# Nanobody mutations against UPF0147 protein PYRAB16980

The target is UPF0147 protein PYRAB16980.

Target sequence: MSDVEERINQIIQVLREQVVQDTAVPRNIRRAAEQAIEALMNKEKEPAVRAADAIAILEEISEDPNMPLHTRTIIWEVLGALEQIK

Starting nanobody, numbered sequentially along the chain: QVQLQESGGGLVQPGGSLRLSCAASGFTLSTYSDSWVRQAPGEGREWVSSIGSIVEFTYYADSVKGRFTIARDNVKNTLYLLMDSLKSDDTAVYYCARTGYGRRIGDPDYWGQGTQVTVSS

Modelled complex:
């Protein structure tokens, strides 16, 4: 497995376990995380394109005032990691 | 009291290597995203590298990618920057920095005093 695919898989795992599965996280934010995971899993596209699609999805909810502080930190770290995939 | 204390700077020749250290006290480094930021004479501060709190990925500015390595020792509560293949453009004061929860990677809320790195032939 390439380093890029390994990084994408780690990001997917974080989003799934810490955002999608956390029922304390608002539904719109959990839905955005699900959509970002789907974009990242689309192996018909190049990793940079998958990352860019996921960034666009997550940025839409990134300043939601209803996001718990812990979740906001997760989203910002995920966005930072996605930006490193070129 | 929250403190970040950098060390390990010095004078080095181009192509040389240095290891910077940042000892943290008053808080646990691993609960934050930690960064190295540098400031060259007459310039603004430039983000260099970060290590995440939750994902623990390493992040690098394009200018240092492949040459610098960030690491965190959670037992010693110490952040490191391993710098290889140093160039004159790397001459700067290097600051250890902390990013609080809910802030973007590279947007720190606390800095140390800095350590000088000078690369000259």
């Amino acid at each position: 497995m390439s380093d890029v695919e390994e990084r994408i898989n780690q990001i997917i795992q974080v989003l799934r376990e810490q955002v999608v599965q956390d029922t304390a996280v608002p539904r719109n934010i959990r839905r955005a995380a699900e959509q970002a995971i789907e974009a990242l899993m689309n192996k018909e596209k190049e990793p940079a394109v998958r990352a860019a699609d996921a960034i666009a999805i997550l940025e839409e909810i990134s300043e939601d005032p209803n996001m718990p502080l812990h979740t906001r930190t997760i989203i910002w770290e995920v966005l930072g990691a996605l930006e490193q995939i070129k | 009291q929250v403190q970040l204390q950098e060390s390990g700077g010095g004078l080095v020749q181009p192509g040389g290597s240095l290891r910077l250290s940042c000892a943290a006290s008053g808080f646990t480094l691993s609960t934050y995203s930690d960064s190295w930021v540098r400031q060259a004479p007459g310039e603004g501060r430039e983000w260099v590298s970060s290590i995440g709190s939750i994902v623990e990925f390493t992040y690098y500015a394009d200018s240092v990618k492949g040459r610098f390595t960030i690491a965190r020792d959670n037992v010693k509560n110490t952040l490191y920057l391993l710098m290889d293949s140093l160039k004159s453009d790397d001459t700067a004061v290097y600051y250890c920095a902390r990013t609080g929860y809910g802030r973007r990677i590279g947007d720190p809320d606390y800095w140390g005093q800095g350590t000088q790195v000078t690369v000259s032939s």

All structures and binding changes here are computed predictions, not laboratory measurements.

## p.Arg104Ile

The first candidate carries p.Arg104Ile in CDR3 and ranks far worse than its parent, the starting nanobody. Arg104 lies against the target's Trp76, whereas the mutant cannot be placed reliably on the target. A short, branched isoleucine may be unable to stretch along the indole ring as arginine does.

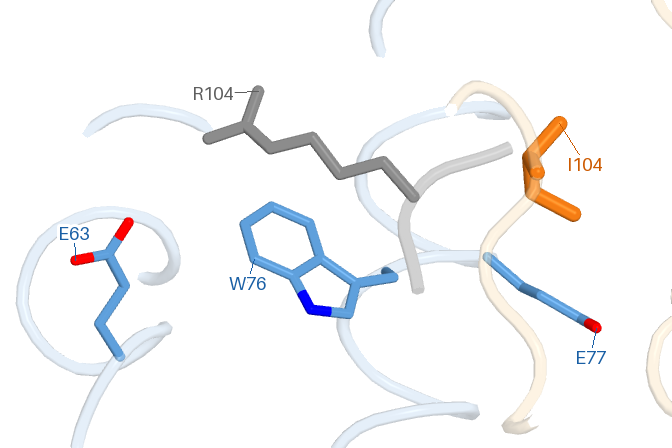
The p.Arg104Ile candidate is laid onto the parent's pose, with the old side chain gray, the new one orange, and target Glu63, Trp76 and Glu77 blue. In every panel, a dashed line is a polar contact in that particular model; only those that persist from model to model count as bonds in the text.

## p.Gly102Tyr and p.Arg104Ser

With p.Gly102Tyr and p.Arg104Ser in CDR3, the modelled interface deteriorates sharply. In the parent, the Gly102 backbone hydrogen-bonds to target Thr73 while Arg104 meets target Trp76. No dependable binding geometry emerges for the candidate. Tyrosine may distort the loop and serine may fall short of the tryptophan, but their effects cannot be separated.

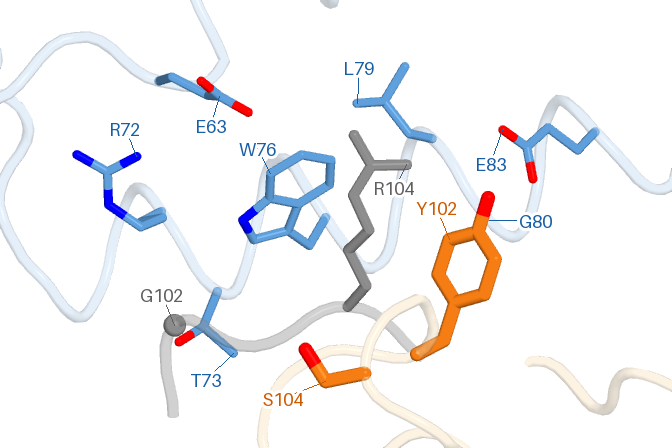
Mutations p.Gly102Tyr and p.Arg104Ser are overlaid on the parent's pose near target Arg72, Thr73 and Trp76.

## p.Phe57Glu and p.Tyr59Val

The CDR2 pair p.Phe57Glu and p.Tyr59Val is predicted to diminish binding greatly. Phe57 rests against target Arg7, Gln10, Ile11 and Ala81. Tyr59 covers target Gly80, Ala81 and Gln84 and hydrogen-bonds to the backbone of Glu77. The candidate's placement is uncertain, but losing both rings probably strips away much of this packing.

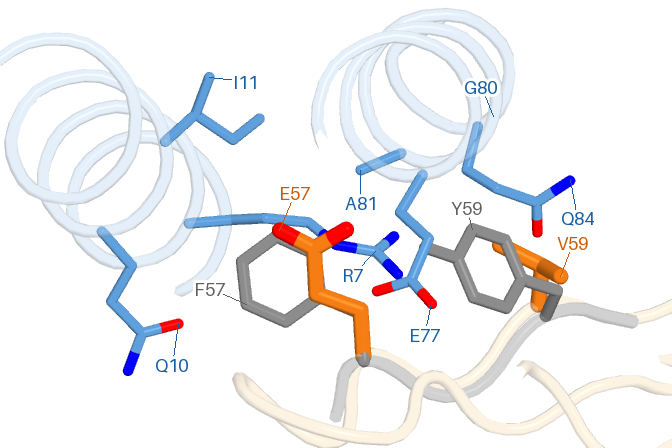
Mutations p.Phe57Glu and p.Tyr59Val appear on the parent's pose with target Arg7, Ile11, Ala81 and Gln84.

## p.Gly52Leu and p.Phe57Pro

Combining p.Gly52Leu and p.Phe57Pro in CDR2 gives a candidate that ranks far worse. Gly52 only grazes target Glu77, while Phe57 reaches both Ile11 and Ala81 on the target's helices. The new contacts cannot be trusted. Proline removes the aromatic surface and restricts the backbone, a plausible cause, though leucine may contribute.

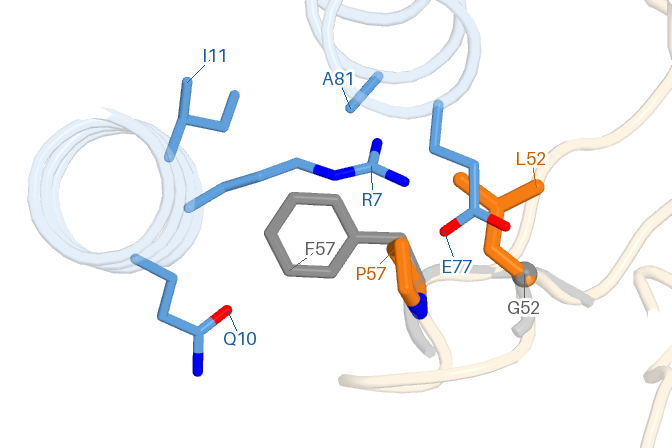
Mutations p.Gly52Leu and p.Phe57Pro are superimposed on the parent's pose beside target Ile11, Glu77 and Ala81.

## p.Val55Asp

The CDR2 candidate p.Val55Asp is predicted to bind far more weakly. Val55 touches target Val14, and its backbone hydrogen-bonds to target Glu77. Although no convincing complex is obtained, aspartate would bring a negative charge to a hydrophobic spot beside another carboxylate, probably costing both desolvation and repulsion.

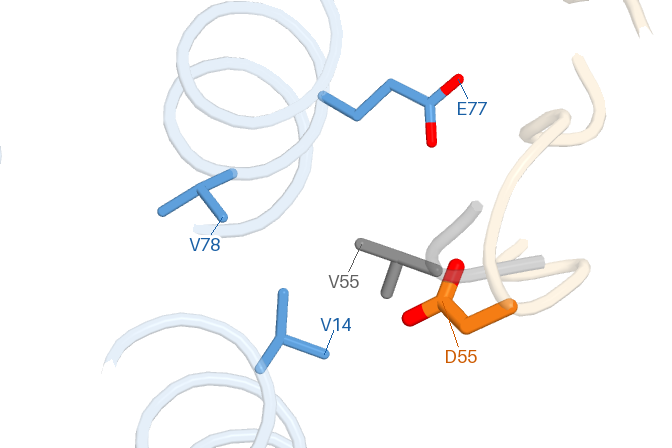
Mutation p.Val55Asp is laid onto the parent's pose with target Val14, Glu77 and Val78.

## p.Phe57Tyr

With p.Phe57Tyr in CDR2, the candidate ranks worse. The parent's phenyl ring sits among target Arg7, Gln10, Ile11 and Ala81, and adding just a hydroxyl leaves the binding geometry in doubt. The site may lack the room or a hydrogen-bonding partner for that group.

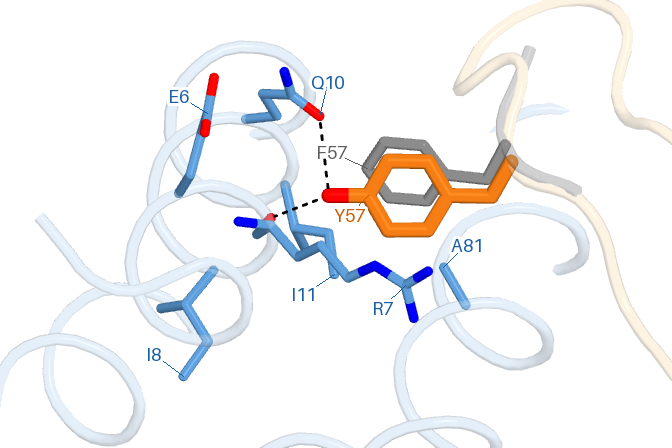
Mutation p.Phe57Tyr is shown among target Arg7, Gln10, Ile11 and Ala81.

## p.Gly52Asp and p.Ile54Leu

The modelled interface deteriorates severely when p.Gly52Asp and p.Ile54Leu enter CDR2 together. Gly52 lies at the edge of target Glu77. Ile54 hydrogen-bonds to that glutamate through its backbone and nestles against target His70, Thr73 and Ile74. Aspartate may repel the glutamate, or leucine's different branching may fit poorly; no reliable complex is available to decide.

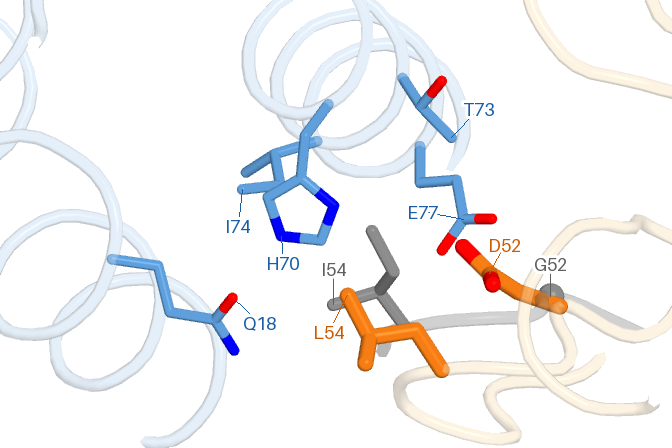
Mutations p.Gly52Asp and p.Ile54Leu are overlaid on the parent's pose near target His70, Thr73, Ile74 and Glu77.

## p.Gly52Leu and p.Tyr101Glu

Pairing p.Gly52Leu in CDR2 with p.Tyr101Glu in CDR3 is predicted to diminish binding. Gly52 has little contact to lose, but Tyr101 leans on target Leu69 and Thr73. A charged glutamate is probably a poor partner for that leucine, although the candidate's placement is unsure and either mutation could be responsible.

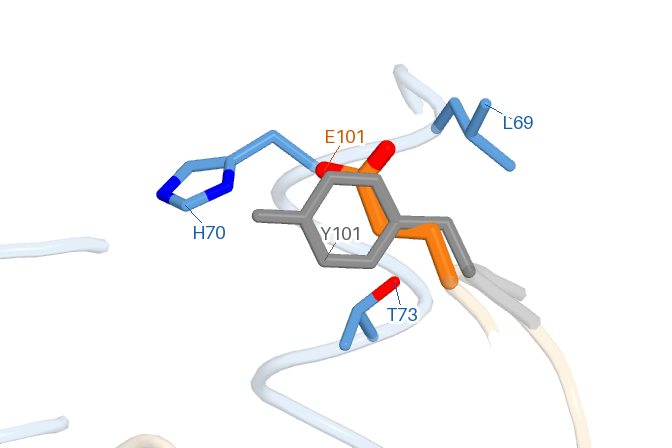
Mutation p.Tyr101Glu is shown beside target Leu69, His70 and Thr73.

## p.Phe57Ala

The CDR2 truncation p.Phe57Ala ranks far worse. A methyl group can hardly span target Arg7, Gln10, Ile11 and Ala81 as the ring does, and the nanobody no longer finds a well-defined position. As the only mutation, it suggests that the ring is an important anchor.

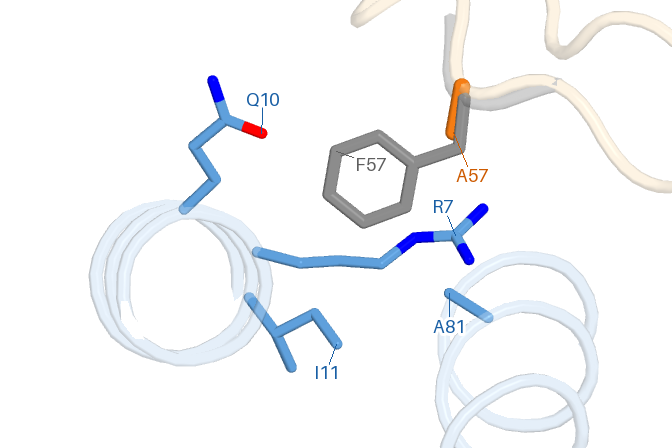
Mutation p.Phe57Ala appears on the parent's pose with target Arg7, Gln10, Ile11 and Ala81.

## p.Val55Leu and p.Tyr101Leu

With p.Val55Leu in CDR2 and p.Tyr101Leu in CDR3, the modelled interface improves. Leu55 keeps valine's contact with target Val14 and its backbone hydrogen bond to Glu77, and adds packing against target Gln10, Ile11, Glu77 and Val78. Leu101 holds target Leu69 but releases Thr73, and the binder's framework Tyr60 loses its backbone hydrogen bond to target Gln84.

Fuller hydrophobic packing between the target's helices could outweigh those losses, though neither mutation is tested alone. Both carry forward into the new parent.

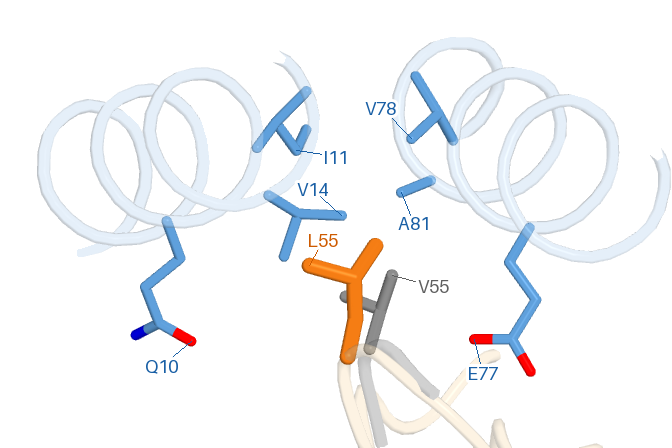
Mutation p.Val55Leu is shown among target Gln10, Ile11, Val14, Glu77 and Val78.

## p.Leu55Glu and p.Arg104Ser

A candidate bearing p.Leu55Glu in CDR2 and p.Arg104Ser in CDR3 is predicted to bind much more weakly. It has no trustworthy bound structure. Glutamate would put a charge where Leu55 meets target Ile11, Val14 and Val78, and serine would probably give up the contact with target Trp76. Either could hurt.

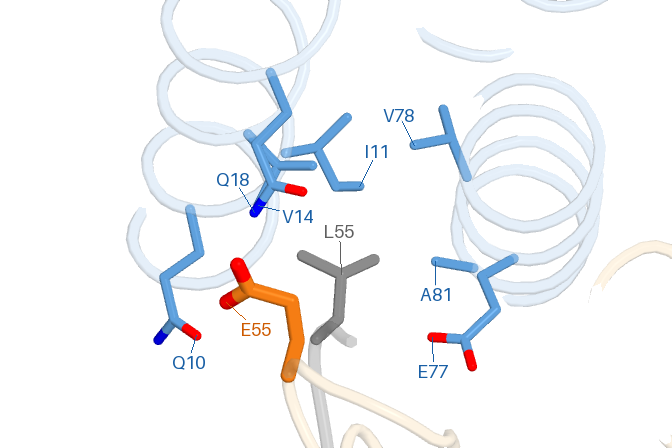
Mutation p.Leu55Glu is superimposed on the parent's pose near target Ile11, Val14, Glu77 and Val78.

## p.Gly52Tyr

Introducing p.Gly52Tyr into CDR2 is predicted to boost binding. Where glycine scarcely reaches target Glu77, tyrosine lies across Glu77, Gly80 and Ala81. The small glycine and alanine of this target helix probably leave a flat surface that suits a ring. The binder's Leu55 loses contact with target Gln10, and its Tyr59 with target Ala81, but the candidate still becomes the parent.

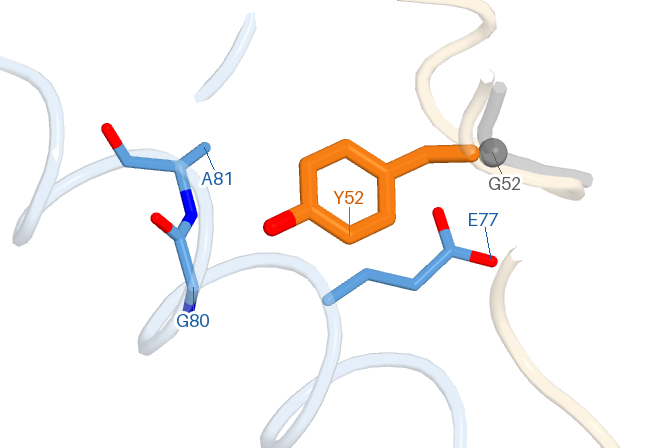
Mutation p.Gly52Tyr is shown with target Glu77, Gly80 and Ala81.

## p.Asp34Met

The CDR1 mutation p.Asp34Met ranks far better and joins the parent. Neither aspartate nor methionine touches the target consistently, and the only gain is that the binder's Tyr59 meets target Ala81 again. The contacts do not explain so large a change; an indirect effect on how the loops are supported is one possibility.

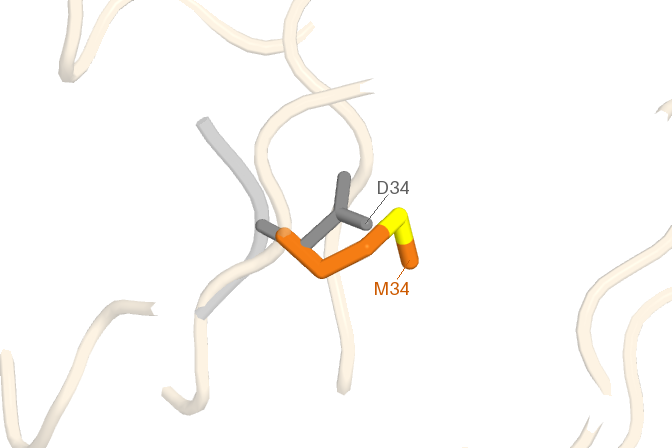
Mutation p.Asp34Met is shown with no target residue close enough to draw.

## p.Ile54Arg

With p.Ile54Arg in CDR2, the modelled interface deteriorates greatly. Ile54 now touches target Val14, Thr73, Ile74 and Glu77. Arginine retains the backbone hydrogen bond to Glu77 but loses Val14.

Its neighbours change too: Leu55 and Phe57 both leave target Ile11, Phe57 trades target Gln10 for Gln84, and the binder's Glu56 gains a backbone hydrogen bond to Gln10. The long, charged side chain seems to shift the loop off its hydrophobic seat.

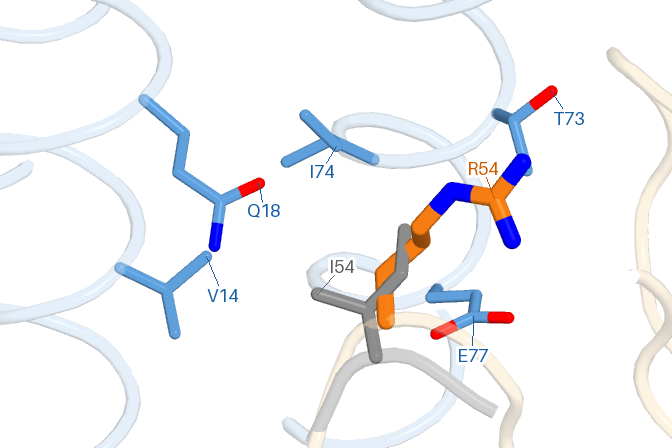
Mutation p.Ile54Arg is shown among target Val14, Gln18, Thr73, Ile74 and Glu77.

## p.Ile54Trp and p.Arg104Gln

Together, p.Ile54Trp in CDR2 and p.Arg104Gln in CDR3 rank worse. Trp54 keeps target Ile74 and Glu77 and reaches Gln18, but gives up Val14 and Thr73. Gln104 still lies on target Trp76, and the binder's Leu55 regains target Gln10. The bulky indole may fit less snugly than isoleucine, though the loss of arginine could also matter.

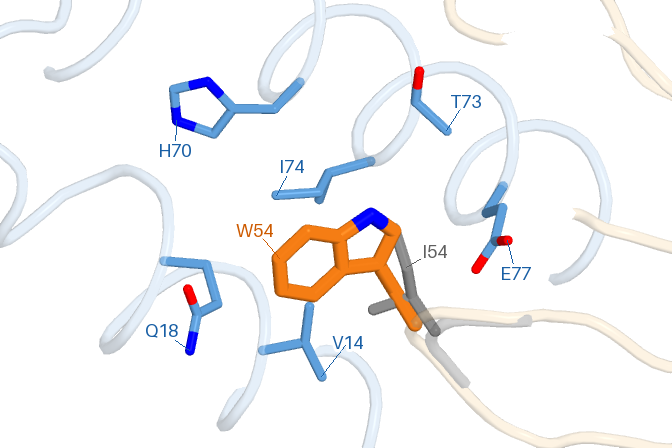
Mutation p.Ile54Trp appears beside target Val14, Gln18, Thr73, Ile74 and Glu77.

## p.Phe57Met

The p.Phe57Met candidate is predicted to bind more weakly. At this CDR2 position, methionine keeps target Arg7 and Gln10 but misses Ile11 and Ala81. The hydrogen bond that the parent's Tyr59 now makes to target Arg7 also disappears. A flexible hydrophobic chain apparently cannot stand in for the flat ring.

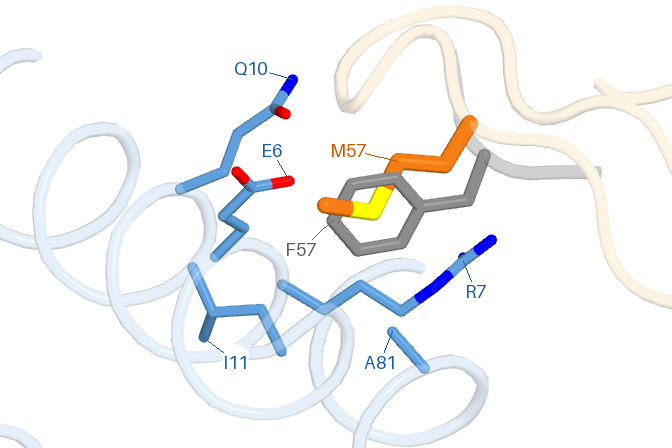
Mutation p.Phe57Met is shown with target Arg7, Gln10, Ile11 and Ala81.

## p.Ser33Arg

In CDR1, p.Ser33Arg is predicted to diminish binding steeply. Ser33 hydrogen-bonds to target Glu77, whereas arginine merely presses against it, forming no salt bridge. The binder's Ile105 also loses its contact with that glutamate. Opposite charges look attractive on paper, but this crowded spot seems to need a small hydrogen-bond donor.

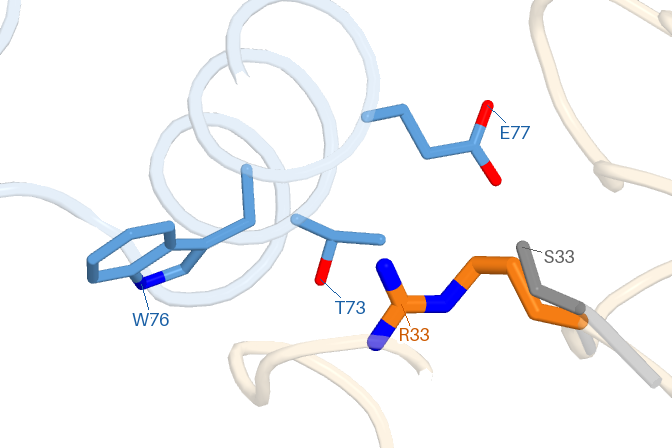
Mutation p.Ser33Arg appears near target Thr73, Trp76 and Glu77.

## p.Phe57Leu

Placing p.Phe57Leu in CDR2 yields a candidate that ranks worse. Like methionine, leucine retains target Arg7 and Gln10 while losing Ile11 and Ala81, and the binder's Tyr59 no longer hydrogen-bonds to Arg7. Neighbouring Leu55 gains packing and a backbone hydrogen bond with target Gln10 but leaves Val78. Shape appears to matter here as well as hydrophobicity.

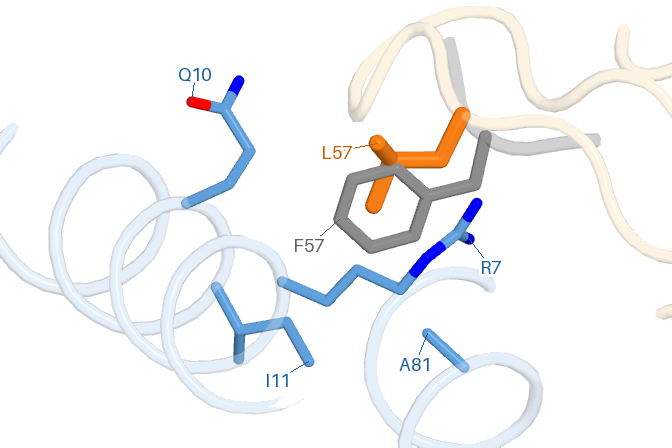
Mutation p.Phe57Leu is shown among target Arg7, Gln10, Ile11 and Ala81.

## What the predictions favor

The best design combines p.Asp34Met, p.Gly52Tyr, p.Val55Leu and p.Tyr101Leu. It ranks far better than the starting nanobody, and its interface is predicted with confidence.

Final sequence: QVQLQESGGGLVQPGGSLRLSCAASGFTLSTYSMSWVRQAPGEGREWVSSIYSILEFTYYADSVKGRFTIARDNVKNTLYLLMDSLKSDDTAVYYCARTGLGRRIGDPDYWGQGTQVTVSS

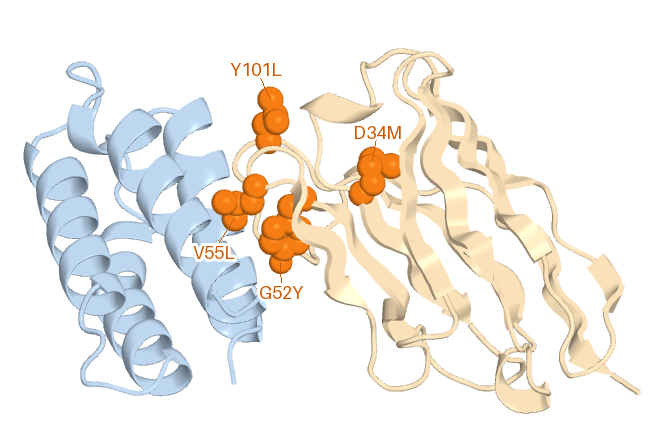
The whole final complex shows the target in pale blue and the binder in pale orange, with side chains that differ from the start as orange spheres.

The predictions favor a binder that surrounds target Glu77 with hydrogen bonds, from a small Ser33, from Ser53 and from the backbone of positions 53 to 55. CDR2 supplies most of the packing: aliphatic Ile54 and Leu55 cover target Ile11, Val14, Ile74 and Val78, Tyr52 lies over target Gly80 and Ala81, and Tyr59 meets target Arg7, Ala81 and Gln84. Phe57 bridges target Ile11 and Ala81 and outranks every replacement tried.

In CDR3, the favored design has a hydrophobic Leu101 against target Leu69, the Gly102 backbone bonded to target Thr73, a long Arg104 along target Trp76, and Ile105 against target Glu77. Away from direct contact, methionine is strongly preferred to aspartate at binder position 34.

On the binder, the predictions argue against an acid at position 55, arginine at 33 or 54, and altering the ring at 57. Acids at 52 or 101 and tryptophan at 54 are also suspect, though tested only alongside other mutations, and every candidate that replaces Arg104 ranks worse.